The target was an L-2-amino-thiazoline-4-carboxylic acid hydrolase from Bacillota: MTKINNNPTITNDEKVLAVRGAIEHRATWMSLMIDEAEKAGQDWESMARKAIKRCGCFHGNGISEKLKDKSDIKEFTELFLSDLVKKLFEMDIVELTEDKLAVEFHYCPLVSAWQKQGESDEKMEILCDIAMDGDRGIGESSDHFEFELGKTIAQGNSVCEVFFHKKK

The starting design was an 86-residue minibinder: NNERAYDLLKALLTAVSDDDEEVQDYLDVFEEVMEKMDDFGSDDDLMDFIVDKALEVHKKNGFKNKYALYAFLDFVLQYVRFLRNQ

Structure prediction before any mutation:
Amino acid sequence: MTKINNNPTITNDEKVLAVRGAIEHRATWMSLMIDEAEKAGQDWESMARKAIKRCGCFHGNGISEKLKDKSDIKEFTELFLSDLVKKLFEMDIVELTEDKLAVEFHYCPLVSAWQKQGESDEKMEILCDIAMDGDRGIGESSDHFEFELGKTIAQGNSVCEVFFHKKK
Amino acid sequence: NNERAYDLLKALLTAVSDDDEEVQDYLDVFEEVMEKMDDFGSDDDLMDFIVDKALEVHKKNGFKNKYALYAFLDFVLQYVRFLRNQ
Repeated sequence: MTKINNNPTITNDEKVLAVRGAIEHRATWMSLMIDEAEKAGQDWESMARKAIKRCGCFHGNGISEKLKDKSDIKEFTELFLSDLVKKLFEMDIVELTEDKLAVEFHYCPLVSAWQKQGESDEKMEILCDIAMDGDRGIGESSDHFEFELGKTIAQGNSVCEVFFHKKK
Repeated sequence: NNERAYDLLKALLTAVSDDDEEVQDYLDVFEEVMEKMDDFGSDDDLMDFIVDKALEVHKKNGFKNKYALYAFLDFVLQYVRFLRNQ
């Protein structure tokens, strides 16, 4: 039994389940491609982090283009966290001020996919941190916001903590 | 472009489905999404539309091929996010 607890409470919403299935499929491909790159002796971690961060930069630039006020964290939050995404990860917005967004994720479909594959707790922590390079890319693409990662489910905690801070 | 995305989606669906009608049904949804995506004011409404249409195909086929549904959703939701973030 792993030290990672990752149990959803939304279990009967057909749309949520379908999209979680798609996310789990992508997470499975991520881990398998990383595994094959590792077997081939490639610098798999650097490659994966660079690719996922670049993807995050695309998304962050897209959010910035839609913002009416580039520094408005409340508008950023509406674009960053759709209603569907909040259900997928069972997110709670625990703080939203003019200077800070704090979100708790109570479930992670990526971790669920890796658990089904039988990945070790150590590997899942690494895979989760690599996946967070997407959010790091969102932060790096912004002149106005910084991303901060707190504790994570993959580290054995009950939630993932995600923060965005308005730059001064 | 949308034509290259269509060809890629077809290849992905063909990899997980032997049912030509199922593959074409999903491709028809993709074309409908491309025609209508600018009609939606919010990303939530657009994503809801995409998931509804994909589930219609899945239900029509008796829920037999979840991997075609997953491949379609993963590809199309990401492609739409890419297009609207450009």

The site was mostly helical. One stretch of the target ran from charged E14 and K15, across small and nonpolar A18, V19, G21 and A22, to H25 and R26. Target residues F58 to K66 and S82 to L84 supplied further contacts, and the binder lay against this surface with helices 3 and 4. Structures and effects on binding were computed rather than measured, each verdict reflecting how a predicted interface was rated.

## Step 1: A71→M

Binder A71, in helix 4, had no lasting contact with the target. In this binder, A71→M was predicted to boost binding. The methionine rested against target H25, probably bridging a gap that alanine was too short to span. This variant became the running best.

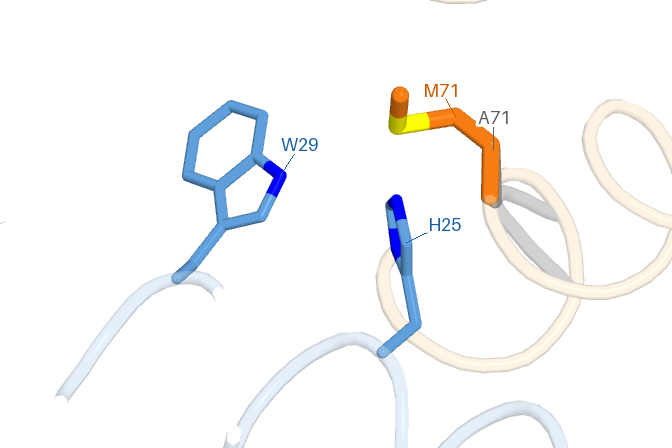
A71→M near target H25 and W29, with the old side chain gray, the new one orange and target residues blue. Dashes in these pictures mark polar contacts in a single prediction; the text goes by what most predictions agree on, which may be fewer bonds.

## Step 2: N85→S

Binder N85, at the end of helix 4, lay against target G62. The N85→S mutation spared predicted affinity for the target. Serine only grazed target F58, G62 and E65, suggesting that the asparagine's packing had mattered little. The mutation was not kept.

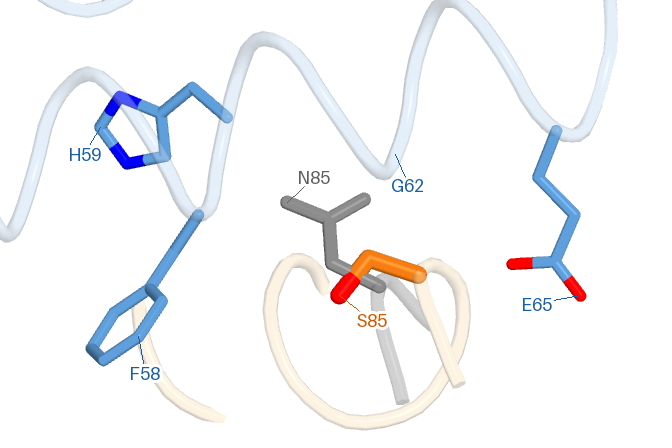
N85→S with target F58, H59, G62 and E65.

## Step 3: K59→R

Binder K59, in helix 3, formed a salt bridge with target E14. Given K59→R, the variant was expected to roughly equal the running best in binding. Arginine made the same bridge, so either positive side chain seemed to serve. Lysine stayed.

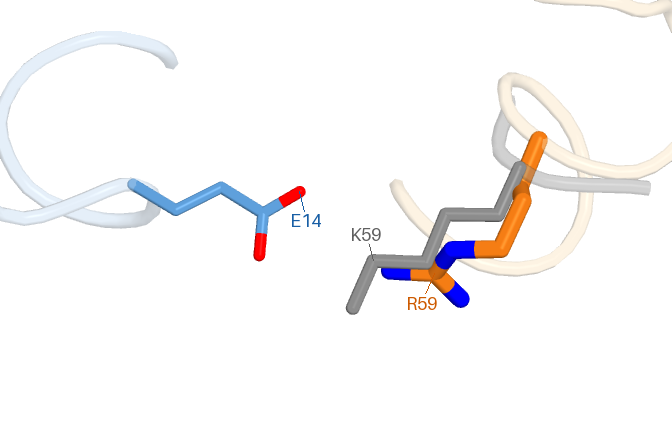
K59→R beside target E14.

## Step 4: Y70→F and L77→V

In binder helix 4, Y70 covered target G21, A22 and H25, while L77 met target V19. Y70→F with L77→V yielded a binder predicted to grip far less firmly than the running best. It could not be placed reliably on the target and was dropped. Losing the tyrosine hydroxyl, shortening the leucine or both could have been responsible.

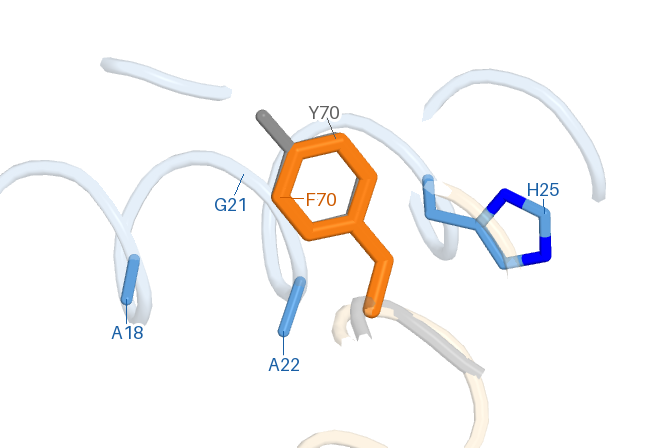
Y70→F with target A18, G21, A22 and H25.

## Step 5: L12→Q

Binder L12, in helix 1, made no stable contact with the target. For the L12→Q variant, the computed strength of binding grew. Glutamine made none either, although binder D44 gained a hydrogen bond to target S82. The contacts offered no direct explanation, and the effect may have been indirect. The mutation was carried forward.

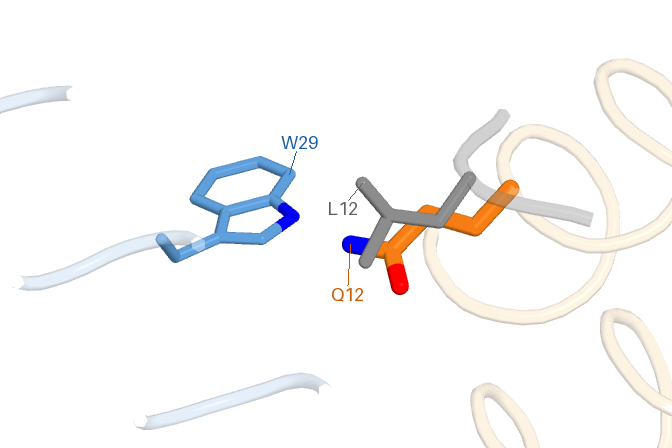
L12→Q with target W29.

## Step 6: D52→W and R84→W

Binder D52, in helix 3, paired with target K15, and R84, in helix 4, brushed target K66. In this binder, D52→W and R84→W together reduced predicted binding. W52 gave up the salt bridge and only skimmed target E14, W84 leaned on target K66, and binder D44 gained packing against target D83 while N85 lost it against target G62. The new packing apparently did not repay the losses, and neither mutation was kept.

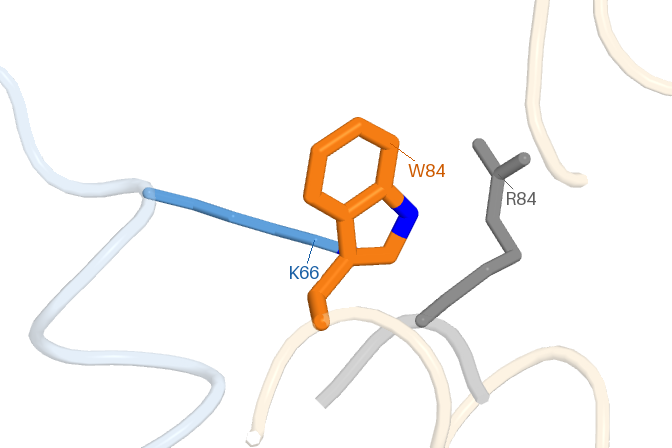
R84→W beside target K66.

## Step 7: L55→N and D74→S

Binder L55, in helix 3, lay against target E14 and K15. D74, in helix 4, touched target H25 and formed a salt bridge with target R26. The L55→N and D74→S mutations severely compromised predicted affinity, and no dependable bound arrangement emerged. Removing nonpolar packing and a negative charge together left the cause unresolved. Both were discarded.

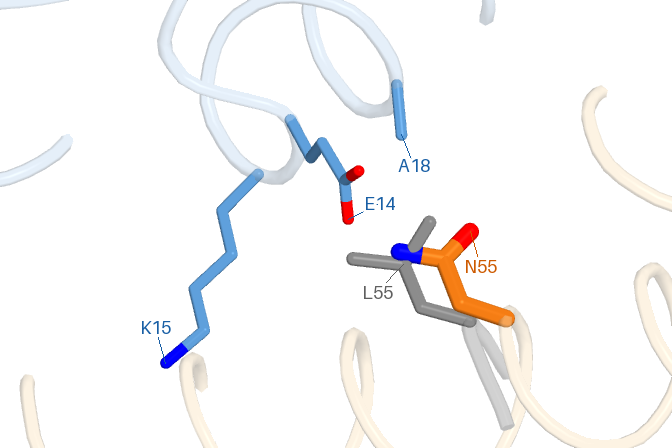
L55→N with target E14, K15 and A18.

## Step 8: Y70→H and N85→S

In helix 4 of the running best, Y70 touched target G21, and N85 touched target F58 and G62. Given Y70→H and N85→S, the variant was expected to surpass the running best in binding. H70 still met target G21, and S85 target F58. Binder Y67 and M71 gained packing against target H25, with Y67 also hydrogen bonding to it. Meanwhile binder D44 lost a hydrogen bond to the backbone of target D83, and D74 lost its bridge to target R26.

Since N85→S alone had been neutral in an earlier design, histidine was the likelier cause, perhaps because its smaller polar ring let its neighbors settle around target H25. Both mutations were kept.

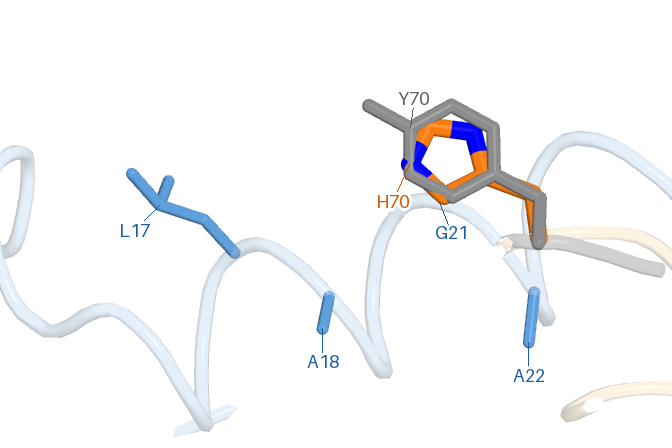
Y70→H with target L17, A18, G21 and A22.

## Step 9: K59→R and R84→E

By now binder K59 had no steady partner, and R84 sat near the similarly positive target K66. K59→R with R84→E yielded a binder modelled to grip more firmly than the running best. R59 formed a salt bridge with target E14, and E84 with target K66. Turning repulsion into attraction at position 84 was a plausible reason, given the neutral result in step 3, though the restored bridge at 59 may also have helped. Both were carried forward.

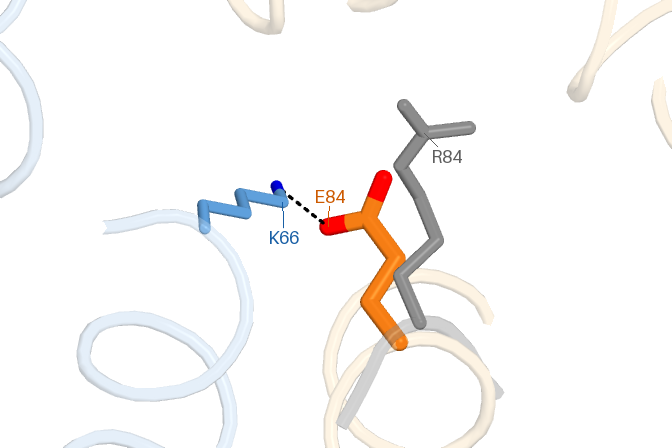
R84→E beside target K66.

## Step 10: N1→G and V16→Y

Neither binder N1, in the terminal loop, nor V16, in helix 1, consistently touched the target. For the variant with N1→G and V16→Y, the predicted strength of binding grew. Y16 packed against target H25 and hydrogen bonded to it, while G1 found no partner. The tyrosine's reach and hydroxyl offered the likelier explanation, though it was never tested alone. Both joined the running best.

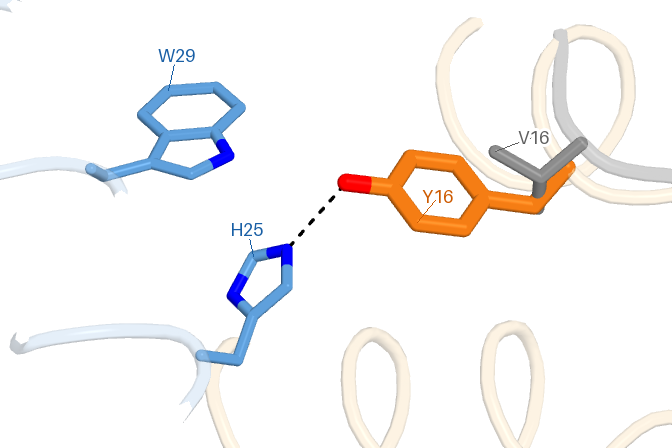
V16→Y with target H25 and W29.

## Step 11: F75→A

Binder F75, in helix 4, had no persistent target contact. In this binder, F75→A did not appreciably alter predicted binding. Alanine had no such contact either, suggesting that the interface did not need the ring. Phenylalanine was retained.

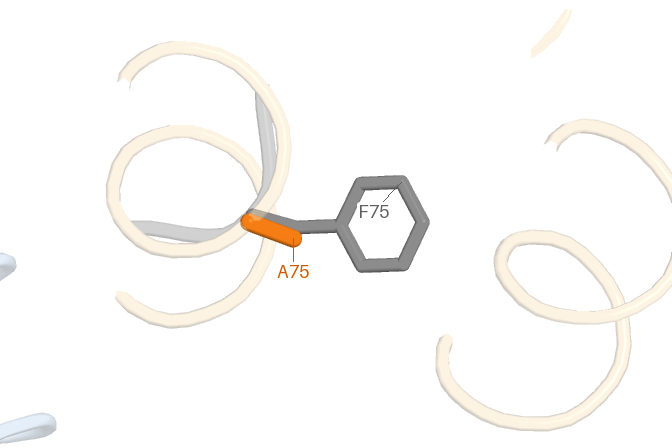
F75→A, with no target residue near enough to be drawn.

## Step 12: Y16→L and V51→Q

Binder Y16 packed and hydrogen bonded with target H25, and V51, in helix 3, sat against target K15 and V19. The Y16→L and V51→Q mutations sharply compromised computed affinity, leaving no trustworthy placement on the target. Leucine lacked the hydrogen-bonding group, and glutamine brought a longer, polar side chain to a nonpolar spot. Either could have done the damage, and both were rejected.

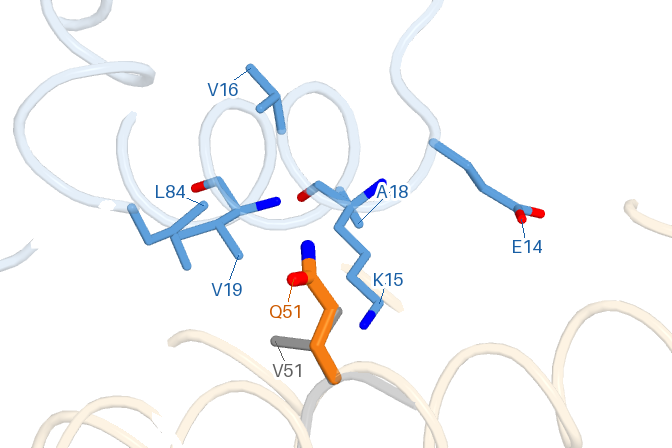
V51→Q, laid onto the earlier design's pose, with target K15, A18, V19 and L84.

## Step 13: D48→P and L55→T

In binder helix 3, D48 formed a salt bridge with target K15, and L55 rested on target E14 and K15. Given D48→P and L55→T, the variant was expected to fall far short of the running best in binding. P48 touched target K15 without a charge pair, T55 only grazed target E14 and A18, and binder D44 lost its hydrogen bond to target S82. Besides these losses, proline may have distorted the helix. Neither mutation was kept.

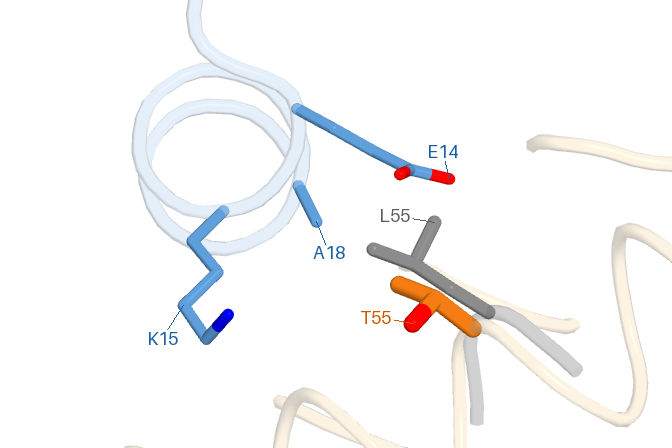
L55→T with target E14, K15 and A18.

## Step 14: H70→M and S85→V

Binder H70 lay against target G21, and S85 against target F58. H70→M with S85→V yielded a binder predicted to grip much less firmly than the running best. M70 still met target G21, while V85 only brushed target F58, G62 and E65. These modest contact changes did not explain so large a drop. The pair was set aside.

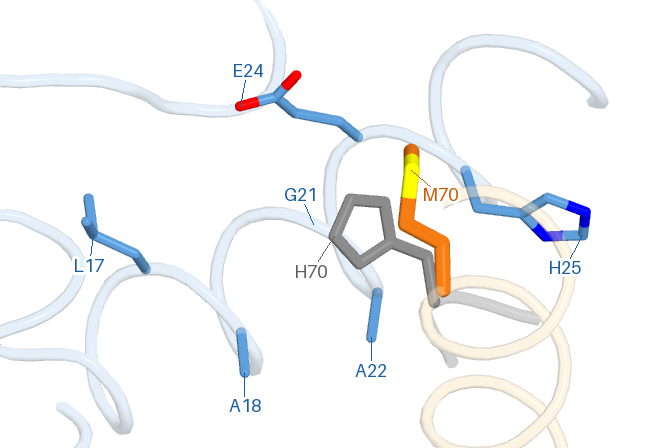
H70→M with target A18, G21, A22 and H25.

## Step 15: D43→Q and M71→L

Binder D43, in helix 3, formed a salt bridge with target K66, and M71 touched target H25. The D43→Q and M71→L mutations spared modelled affinity. Q43 hydrogen bonded to target K66 and L71 packed against target H25, so each seemed a workable substitute. The running best stood.

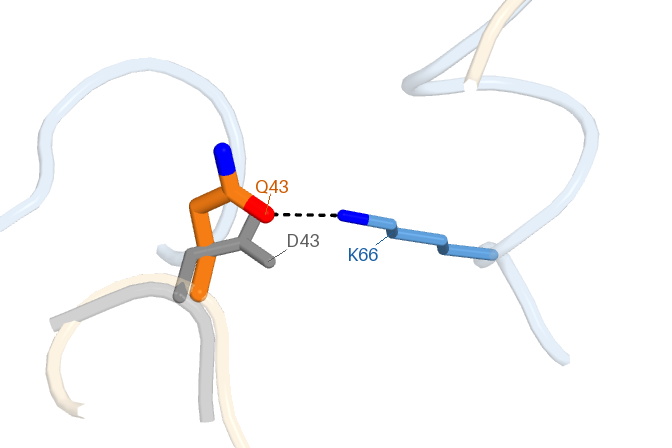
D43→Q beside target K66.

## Step 16: Q78→E

Binder Q78, in helix 4, made only glancing contact with target R26. For the Q78→E variant, the predicted strength of binding persisted at about the same level. Glutamate packed against that arginine and formed a salt bridge, whose benefit may have been offset by the cost of shedding water. It was not adopted.

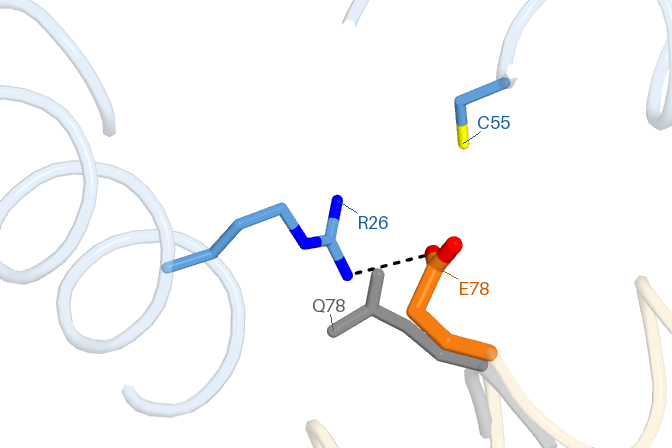
Q78→E with target R26 and C55.

## Step 17: D52→Q

Binder D52 formed a salt bridge with target K15. In this binder, D52→Q left predicted binding essentially unchanged. Glutamine had no lasting target contact, but binder L55 gained packing against target A18. That gain, or binder D48's own bridge to target K15, may have covered the loss. The mutation was not kept.

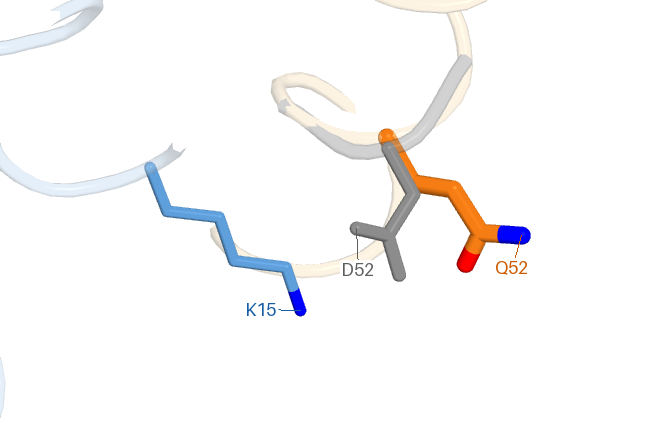
D52→Q beside target K15.

## The final design

The best design came from step 10 and carried N1→G, L12→Q, V16→Y, K59→R, Y70→H, A71→M, R84→E and N85→S. It was predicted to bind far better than the start, with a confidently modelled interface.

Its sequence was: GNERAYDLLKAQLTAYSDDDEEVQDYLDVFEEVMEKMDDFGSDDDLMDFIVDKALEVHRKNGFKNKYALHMFLDFVLQYVRFLESQ

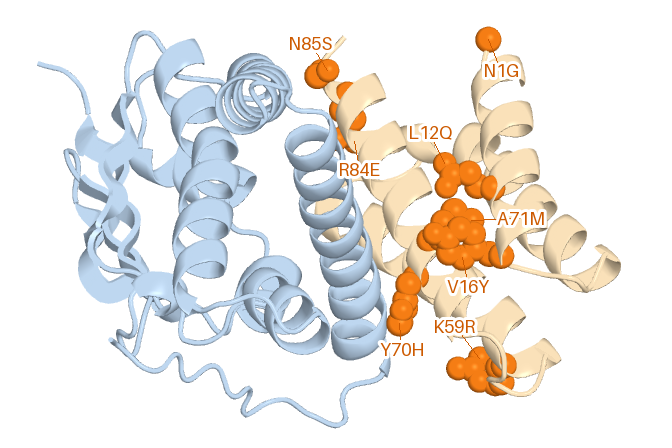
The final complex, with the target pale blue, the binder pale orange and side chains that differ from the start as orange spheres.

## What the predictions favored

The favored interface had a nonpolar center, with binder M47, V51, L55 and L73 against target L84, V19, A18 and the E14–K15 stretch. Around target G21 and H25, the predictions favored histidine at binder position 70, methionine or leucine at 71 and tyrosine at 16, alongside D74. Complementary charges bordered this center: binder D48 faced target K15, a positive residue at 59 faced target E14, and glutamate at 84 faced target K66. Binder R81 and S85 met target H59 and F58. Salt bridges from binder positions 43, 52 and 78 appeared optional.

The predictions argued against shorter or polar replacements at binder positions 51, 55 and 77, proline at 48, serine at 74, and nonpolar replacements at 16, 70 and 85. Tryptophans at 52 and 84 carried a smaller penalty. All of these warnings came from paired mutations, so none established the cost of a single change.